The target is a MSMEG_0570 family nitrogen starvation response protein from Alphaproteobacteria.

Target sequence: MPEVRFTLRWPDGSEDVCYSPSTVITRFFTVGESYALPDFLTRARIGYEKASMRVAERYGYACTAAMAELDRIEARAATFEGQAEAAVACTAMSQ

Starting minibinder: SAIEDILEYMAIMARRYAKWIREMRRNGASPELIRLVTFLFMEDLREALRALREEIEKEGEEEQ

Co-folded model of the target and the binder:
Amino acid sequence: MPEVRFTLRWPDGSEDVCYSPSTVITRFFTVGESYALPDFLTRARIGYEKASMRVAERYGYACTAAMAELDRIEARAATFEGQAEAAVACTAMSQ
Amino acid sequence: SAIEDILEYMAIMARRYAKWIREMRRNGASPELIRLVTFLFMEDLREALRALREEIEKEGEEEQ
């Protein structure tokens, strides 16, 4: 099962390494690109829902891990919602 | 049957993609992102059709 790890840089300069159980997330984020916070959240939500679908369809496992990771990402994004022009960058991706 | 299961999966899949596209339009997603998600649907549909063809061929063999 091809898992992916990718690194986000938040508007405060901090970085998080995120997990996805499916490579489908790589279709939504490109290393070196920044996304306005609403666009970032749309990509993350659909990407993780799709990743969760793929895992459930093939293995019956890991749906909770994908949705837990999305929950963590959404919680962190919420801390920046009052910030004008907040953007999130994808700085690394590995398989 | 396996054929019925695949057809039901295709229906569920199409409904989920339609929901995602409606939400993306409602939220002002770029045409680029909408095209990406639509292309992902086309990829999934191709795989489902391949699986369906394999099941039809398998049932033909079982009739021998």

Nothing here was measured; every structure and every outcome is a prediction.

## Design 1: L36F

Leu36, on the binder's second helix, lay against the target's Arg27 and Phe28. Predicted binding after L36F was about unchanged, and the starting design remained the parent sequence. The ring kept both partners, while the binder's Leu33 and Val37 lost touch with Phe28 and its Glu32 lost a salt bridge to target Arg43, apparently at little net cost.

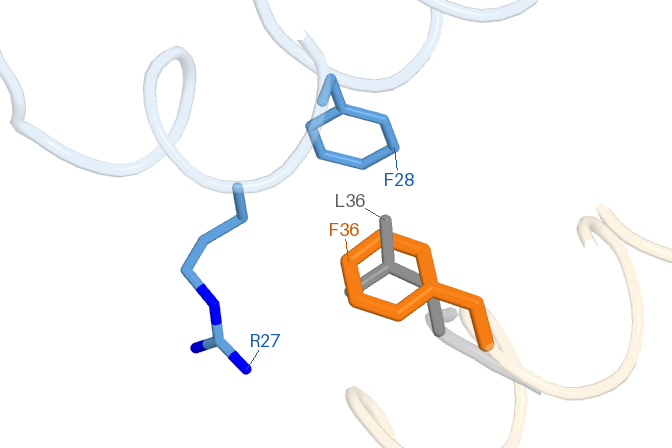
L36F, with the old side chain in gray, the new one in orange and the target's Arg27 and Phe28 in blue. Here and below, any dashes link polar atoms that lie close in one sampled model; a bond that most other predictions lack is treated as absent in the text.

## Design 2: L33A

One turn earlier, the binder's Leu33 sat among target Phe28, Thr42 and Arg43. In the prediction, L33A seemed to hurt binding badly and was dropped. The binder could no longer be placed reliably on the target, which suggests that a methyl group was too small to cover this patch.

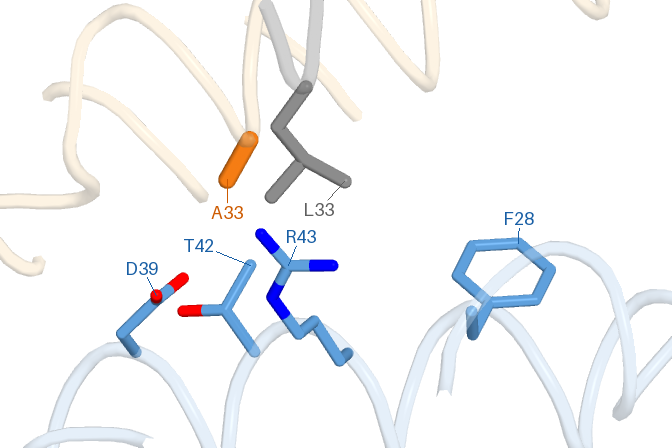
L33A beside the target's Phe28, Asp39, Thr42 and Arg43.

## Design 3: E23L

Glu23, on the binder's first helix, had no consistent partner on the target. With E23L included, the binder was predicted to outbind the parent sequence, and the substitution was carried forward. Leu23 settled against target Thr42, Arg45 and Ile46, probably burying nonpolar surface that a carboxylate suited poorly.

Nearby, the binder's Lys19 gained a salt bridge to target Glu49, and its Asn27 a hydrogen bond to target Thr42. On the binder's second helix, Val37 moved from target Phe28 to Ile46, while Leu40 and Glu43 let go of target Arg27.

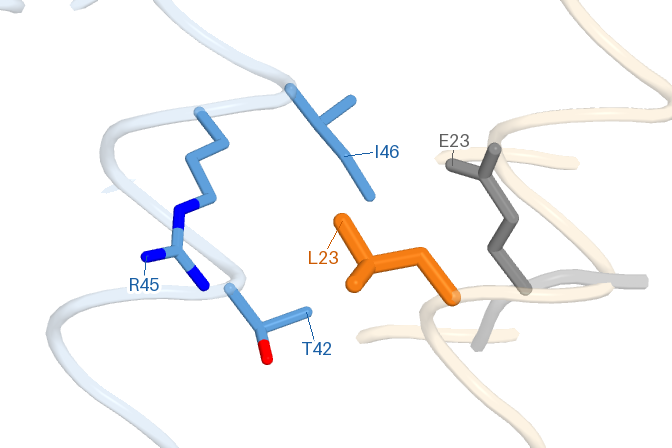
E23L with the target's Thr42, Arg45 and Ile46.

## Design 4: I12Y, R16M and E47R

Of these binder positions, only Arg16 had a steady contact, with target Met53; Ile12 on the first helix and Glu47 on the second had none. Modelled binding after I12Y, R16M and E47R improved, and this became the parent sequence.

Tyr12 and Met16 both met Met53, and Met16 also touched target Glu49. Arg47 formed a salt bridge with target Glu57, which lost its hydrogen bond to the binder's Tyr9. Better burial of the methionine and the new ion pair may have outweighed two repulsions, binder Arg47 near target Lys50 and binder Lys19 near target Arg45. No single substitution can take the credit.

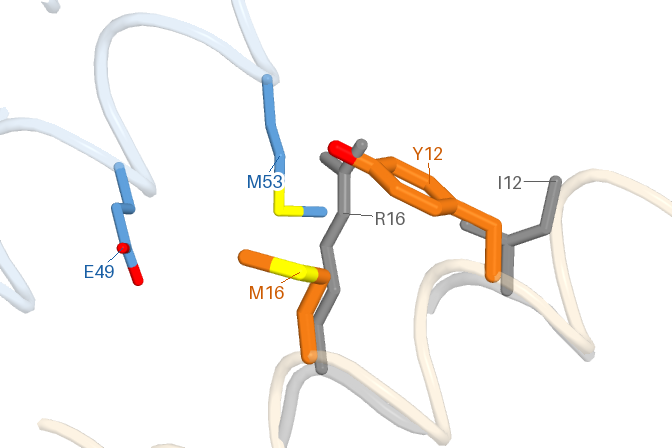
R16M and I12Y with the target's Glu49 and Met53.

## Design 5: Y12I, L40K and D44H

The binder's Tyr12 touched target Met53, its Leu40 rested on target Val24 and Phe28, and its Asp44 paired with target Lys50. Together, Y12I, L40K and D44H appeared to damage predicted binding severely and were discarded. No dependable complex emerged. Putting a positive charge on a nonpolar patch while removing an acid beside a lysine is a plausible cause, though the loss of Tyr12 may also have mattered.

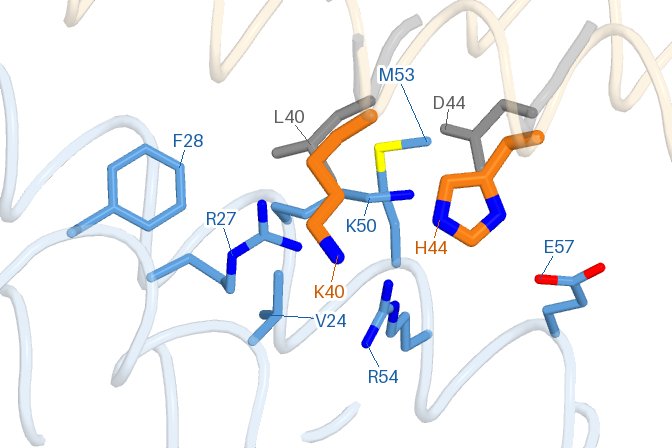
L40K and D44H laid onto the parent's pose, near target Val24, Phe28, Lys50 and Arg54.

## Design 6: L36I

The binder's Leu36 still leaned on target Arg27 and Phe28. Carrying L36I, the binder was expected to track the parent sequence closely, so the parent stayed. Isoleucine reached the same partners, and binder Phe39 also met Arg27. This position seemed indifferent to where the side chain branched.

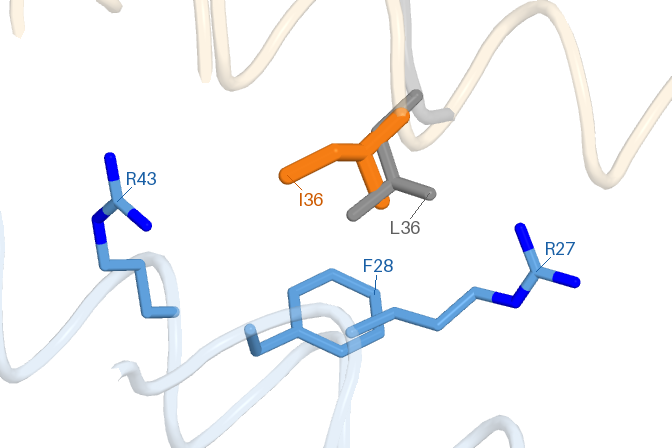
L36I near the target's Arg27, Phe28 and Arg43.

## Design 7: L36E

L36E put an acid in place of that same leucine, next to target Arg27 and Phe28. Computed binding afterwards was essentially unchanged, and leucine was retained. Glu36 left Phe28 but formed a salt bridge with Arg27, as did the binder's Glu43. Binder Val37 regained Phe28, and binder Tyr9 settled against target Glu57. Charge pairing may simply have made up for the leucine's lost nonpolar contact.

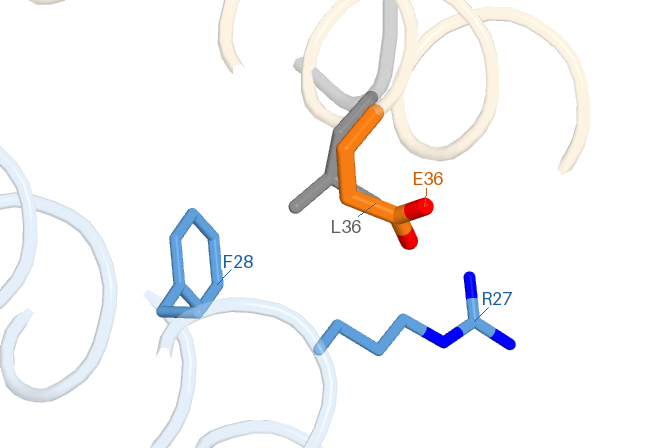
L36E with the target's Arg27 and Phe28.

## Design 8: Y9F

Tyr9, early in the binder's first helix, only grazed target Met53 and Glu57. Y9F seemed to help binding in the model and joined the parent sequence. Phe9 lay against target Met53, Ala56 and Glu57. Having already lost its hydrogen bond, the hydroxyl was probably a burden to bury, and removing it may have let the ring sit closer.

The binder's second helix also gained: Val37 reached target Phe28, Leu40 reached target Arg27, and Asp44 added a salt bridge to target Arg54.

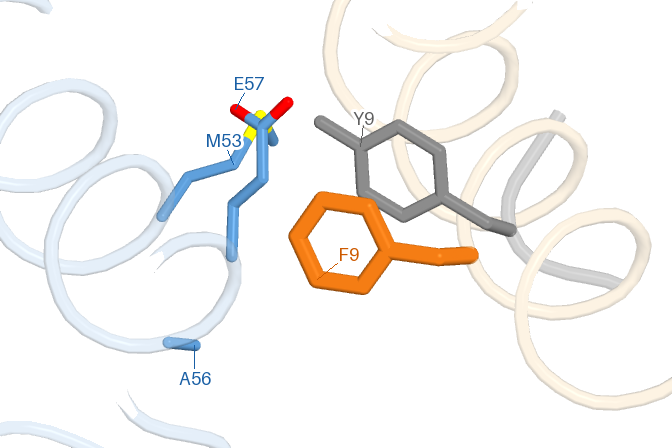
Y9F with the target's Met53, Ala56 and Glu57.

## Design 9: V37L

The binder's Val37 touched both Phe28 and Ile46 of the target. With V37L present, the binder was predicted to fall far short of the parent sequence, which was kept. Leu37 only brushed Ile46, and binder Leu23 came away from target Arg45 and Ile46. The longer side chain probably did not fit the valine's space and disturbed the packing around it.

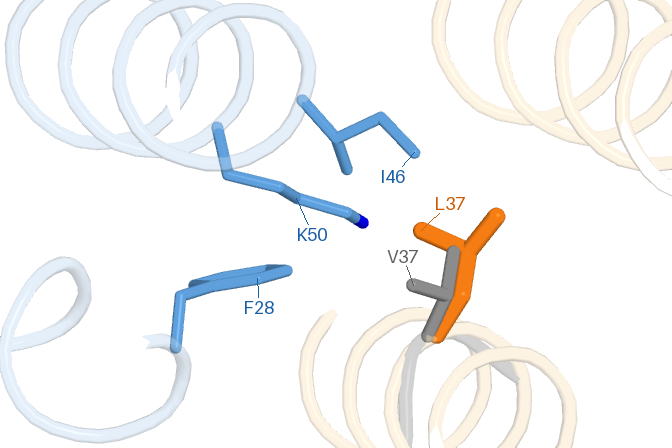
V37L among the target's Phe28, Ile46 and Lys50.

## Design 10: L45V

Leu45, on the binder's second helix, made no lasting contact with the target. Predicted binding after L45V stayed about level, and the substitution was not adopted. Valine found no partner either, as one would expect away from the interface.

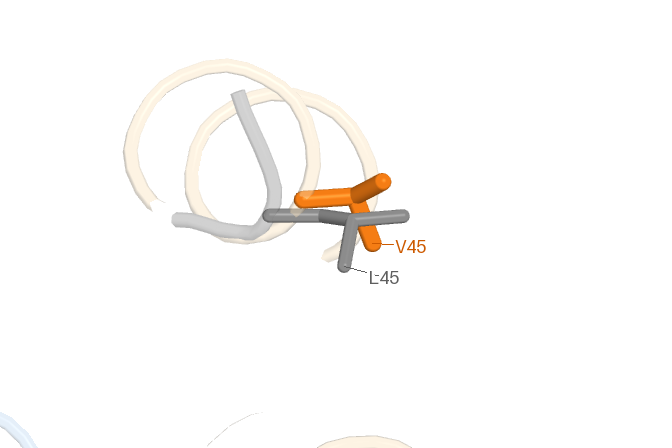
L45V, with no target residue near enough to draw.

## Design 11: D44F

The binder's Asp44 bridged target Lys50 and Arg54, though it lay near the like charge of target Glu57. D44F looked very harmful to modelled binding and was rejected. The prediction settled on no trustworthy arrangement, presumably because a bulky, neutral ring could not pair with the two basic side chains.

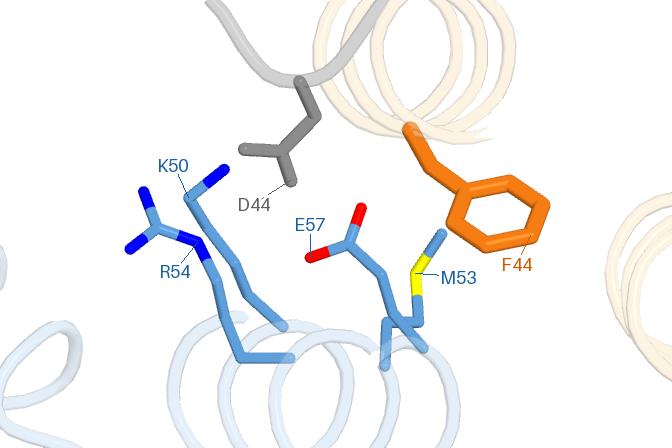
D44F with the target's Lys50, Met53, Arg54 and Glu57.

## Design 12: R46K

Arg46, also on the binder's second helix, had no regular target partner. With R46K, the binder was expected to perform much like the parent sequence, which remained in place. Lys46 likewise stayed clear of the target. The salt bridge from binder Glu43 to target Arg54 disappeared, hinting that it contributed little.

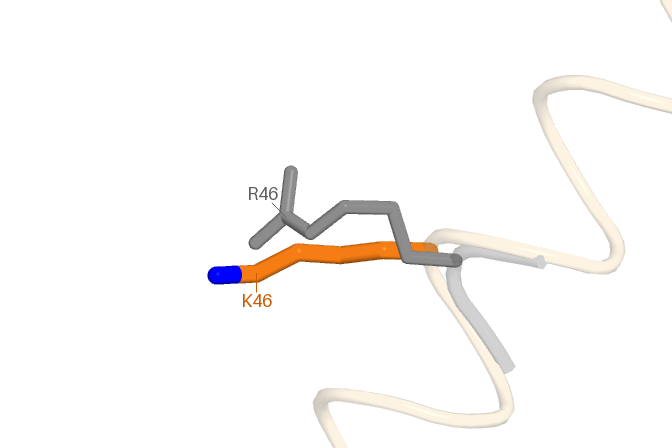
R46K, with no target residue within drawing range.

## Design 13: F9I, N27H and L36Y

The binder's Phe9 covered target Met53, Ala56 and Glu57, its Asn27 hydrogen-bonded to target Thr42, and its Leu36 met target Arg27 and Phe28. Computed binding after F9I, N27H and L36Y was sharply reduced, and none was kept.

Ile9 had no stable contact, His27 only skimmed Thr42, and Tyr36 held Arg27 alone. Binder Leu40 also lost target Val24. Since position 36 had tolerated a ring before, suspicion falls more on the other two substitutions, though neither was tested alone.

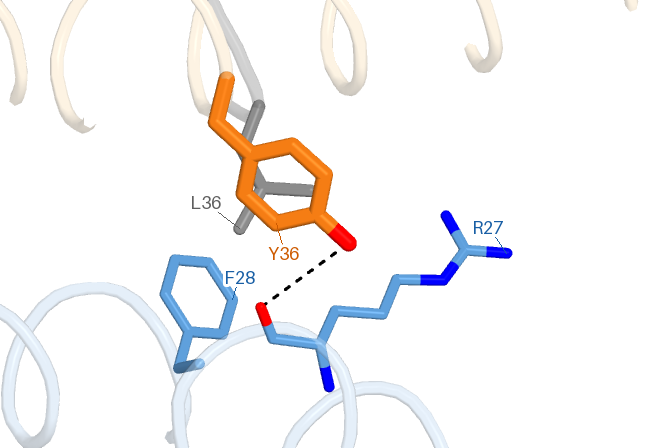
L36Y with the target's Arg27 and Phe28.

## Design 14: K19A, M24H and V37E

The binder's Lys19 paired with target Glu49 while lying close to target Arg45. Its Met24 and Val37 shared target Ile46, with Val37 also on target Phe28. K19A, M24H and V37E seemed to cost a great deal of predicted binding and were set aside. No binding mode could be assigned with confidence. Polar groups against Phe28 and Ile46 are a likely problem, perhaps compounded by the missing salt bridge.

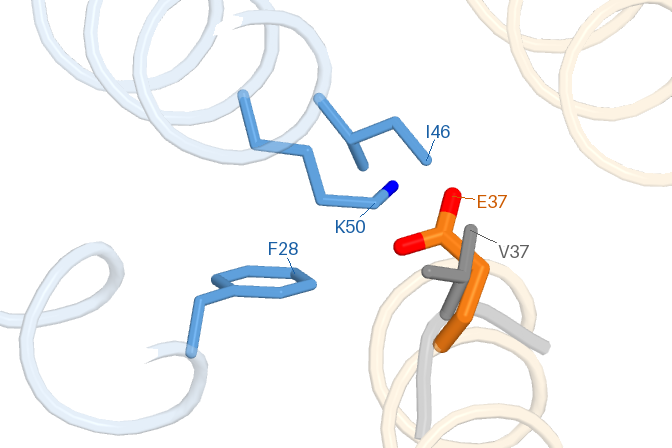
V37E near the target's Phe28, Ile46 and Lys50.

## Design 15: M24A, L33W and F39Y

The binder's Met24 touched target Ile46, its Leu33 lay on target Phe28 and Arg43, and its Phe39 just reached target Arg27. With M24A, L33W and F39Y included, the binder was predicted to trail the parent sequence by a wide margin, so the parent stood.

Trp33 kept the leucine's partners and Tyr39 remained marginal, but Ala24 fell short of the target. Binder Leu36 and Val37 both lost Phe28, and Val37 lost Ile46 too. The indole may have propped the helix away, or the alanine may have left a gap.

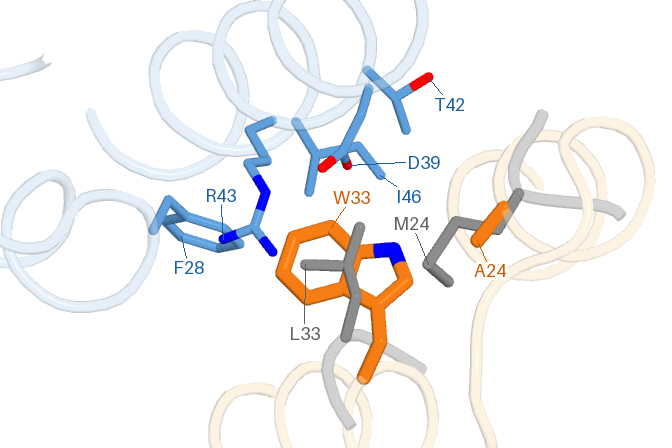
L33W and M24A with the target's Phe28, Asp39, Thr42, Arg43 and Ile46.

## Design 16: D44N

D44N replaced the binder's acid facing target Lys50 and Arg54 with an amide of nearly the same shape. Modelled binding afterwards was greatly reduced, and aspartate stayed. Asn44 made only glancing contact with Lys50, and binder Leu40 slipped off target Val24 and Arg27. Taken with D44F, this points to the negative charge as what mattered here.

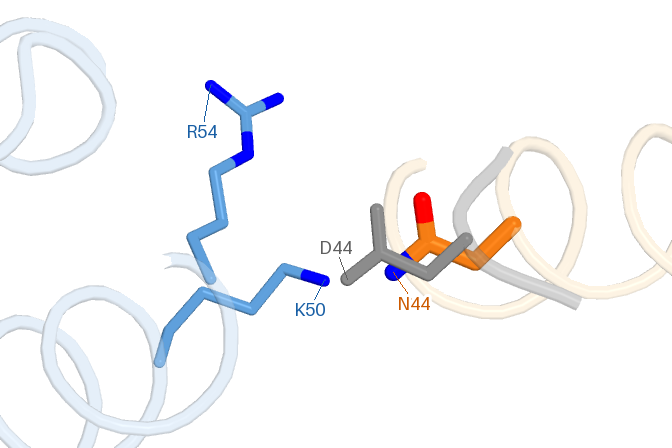
D44N with the target's Lys50 and Arg54.

## Design 17: M13T, M24V and L40W

The binder's Met13 rested on target Met53, its Met24 on target Ile46, and its Leu40 among target Val24, Arg27, Phe28 and Lys50. M13T, M24V and L40W appeared to weaken computed binding heavily and were not carried forward.

Trp40 retained the leucine's partners, but Thr13 and Val24 of the binder scarcely reached the target. Binder Phe9 lost Met53 and binder Val37 lost Phe28, although binder Tyr17 gained a hydrogen bond to Lys50. Shortening the methionines, crowding by tryptophan, or both could be responsible.

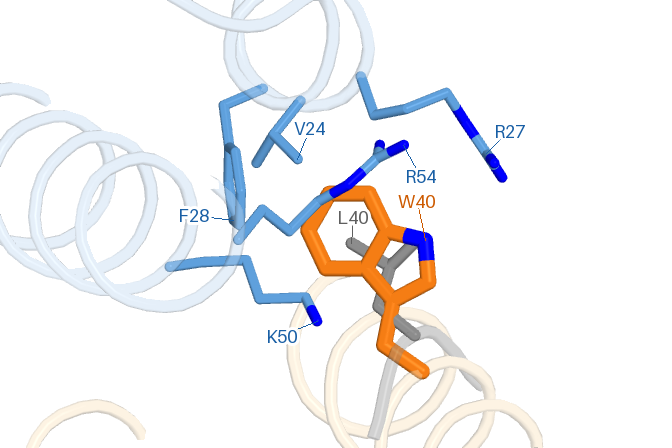
L40W among the target's Val24, Arg27, Phe28, Lys50 and Arg54.

## Design 18: M13I, L33R and D44P

These positions held the binder's Met13 against target Met53, its Leu33 against target Phe28 and Arg43, and its Asp44 against target Lys50 and Arg54. With M13I, L33R and D44P, the binder was expected to do far worse than the parent sequence, which again stayed. Its placement was too uncertain to read contacts from. Arginine could have repelled Arg43, and proline removed the acid and probably strained the helix, but the effects cannot be separated.

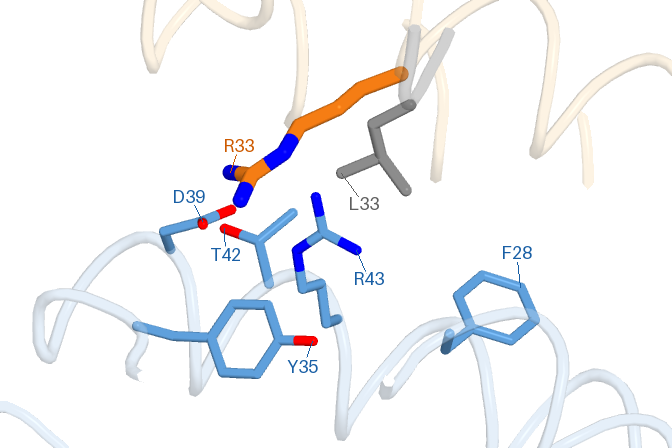
L33R laid onto the parent's pose, near target Phe28, Tyr35, Asp39, Thr42 and Arg43.

## The final design and what the target favors

The best sequence was design 8, which carried Y9F, I12Y, R16M, E23L and E47R. It was predicted to bind far better than the starting design, with a confidently modelled interface.

Final sequence: SAIEDILEFMAYMARMYAKWIRLMRRNGASPELIRLVTFLFMEDLRRALRALREEIEKEGEEEQ

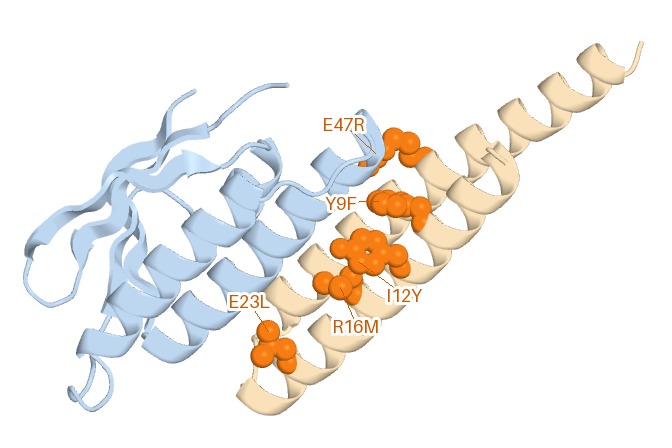
The final complex, with the target in pale blue, the binder in pale orange and side chains that differ from the start as orange spheres.

The predictions favor a long, largely nonpolar face on the binder's first helix. Phe9, Tyr12, Met13 and Met16 gather around target Met53, Trp20 spans target Ile46 to Met53, and Leu23 and Met24 cover target Ile46. Phe9 and Leu23 each improved predicted binding alone, whereas Tyr12 and Met16 did so only as a group with Arg47, which pairs with target Glu57. The binder's Lys19 and Asn27 add polar links to target Glu49 and Thr42, though their separate worth is unknown.

On the second helix, the predictions favor closely fitted aliphatic side chains around target Phe28, namely Leu33, Val37 and, on less direct evidence, Leu40. They also favor a negative charge at position 44, facing target Lys50 and Arg54. Binder position 36 accepted phenylalanine, isoleucine or glutamate, and positions 45 and 46 took conservative substitutions.

The clearest things to avoid in the binder are trimming Leu33 to alanine, enlarging Val37 and neutralizing Asp44. Charged or very bulky residues at positions 33, 37 and 40, and shorter ones at 9, 13 and 24, also look unfavorable, but that evidence comes only from combined substitutions.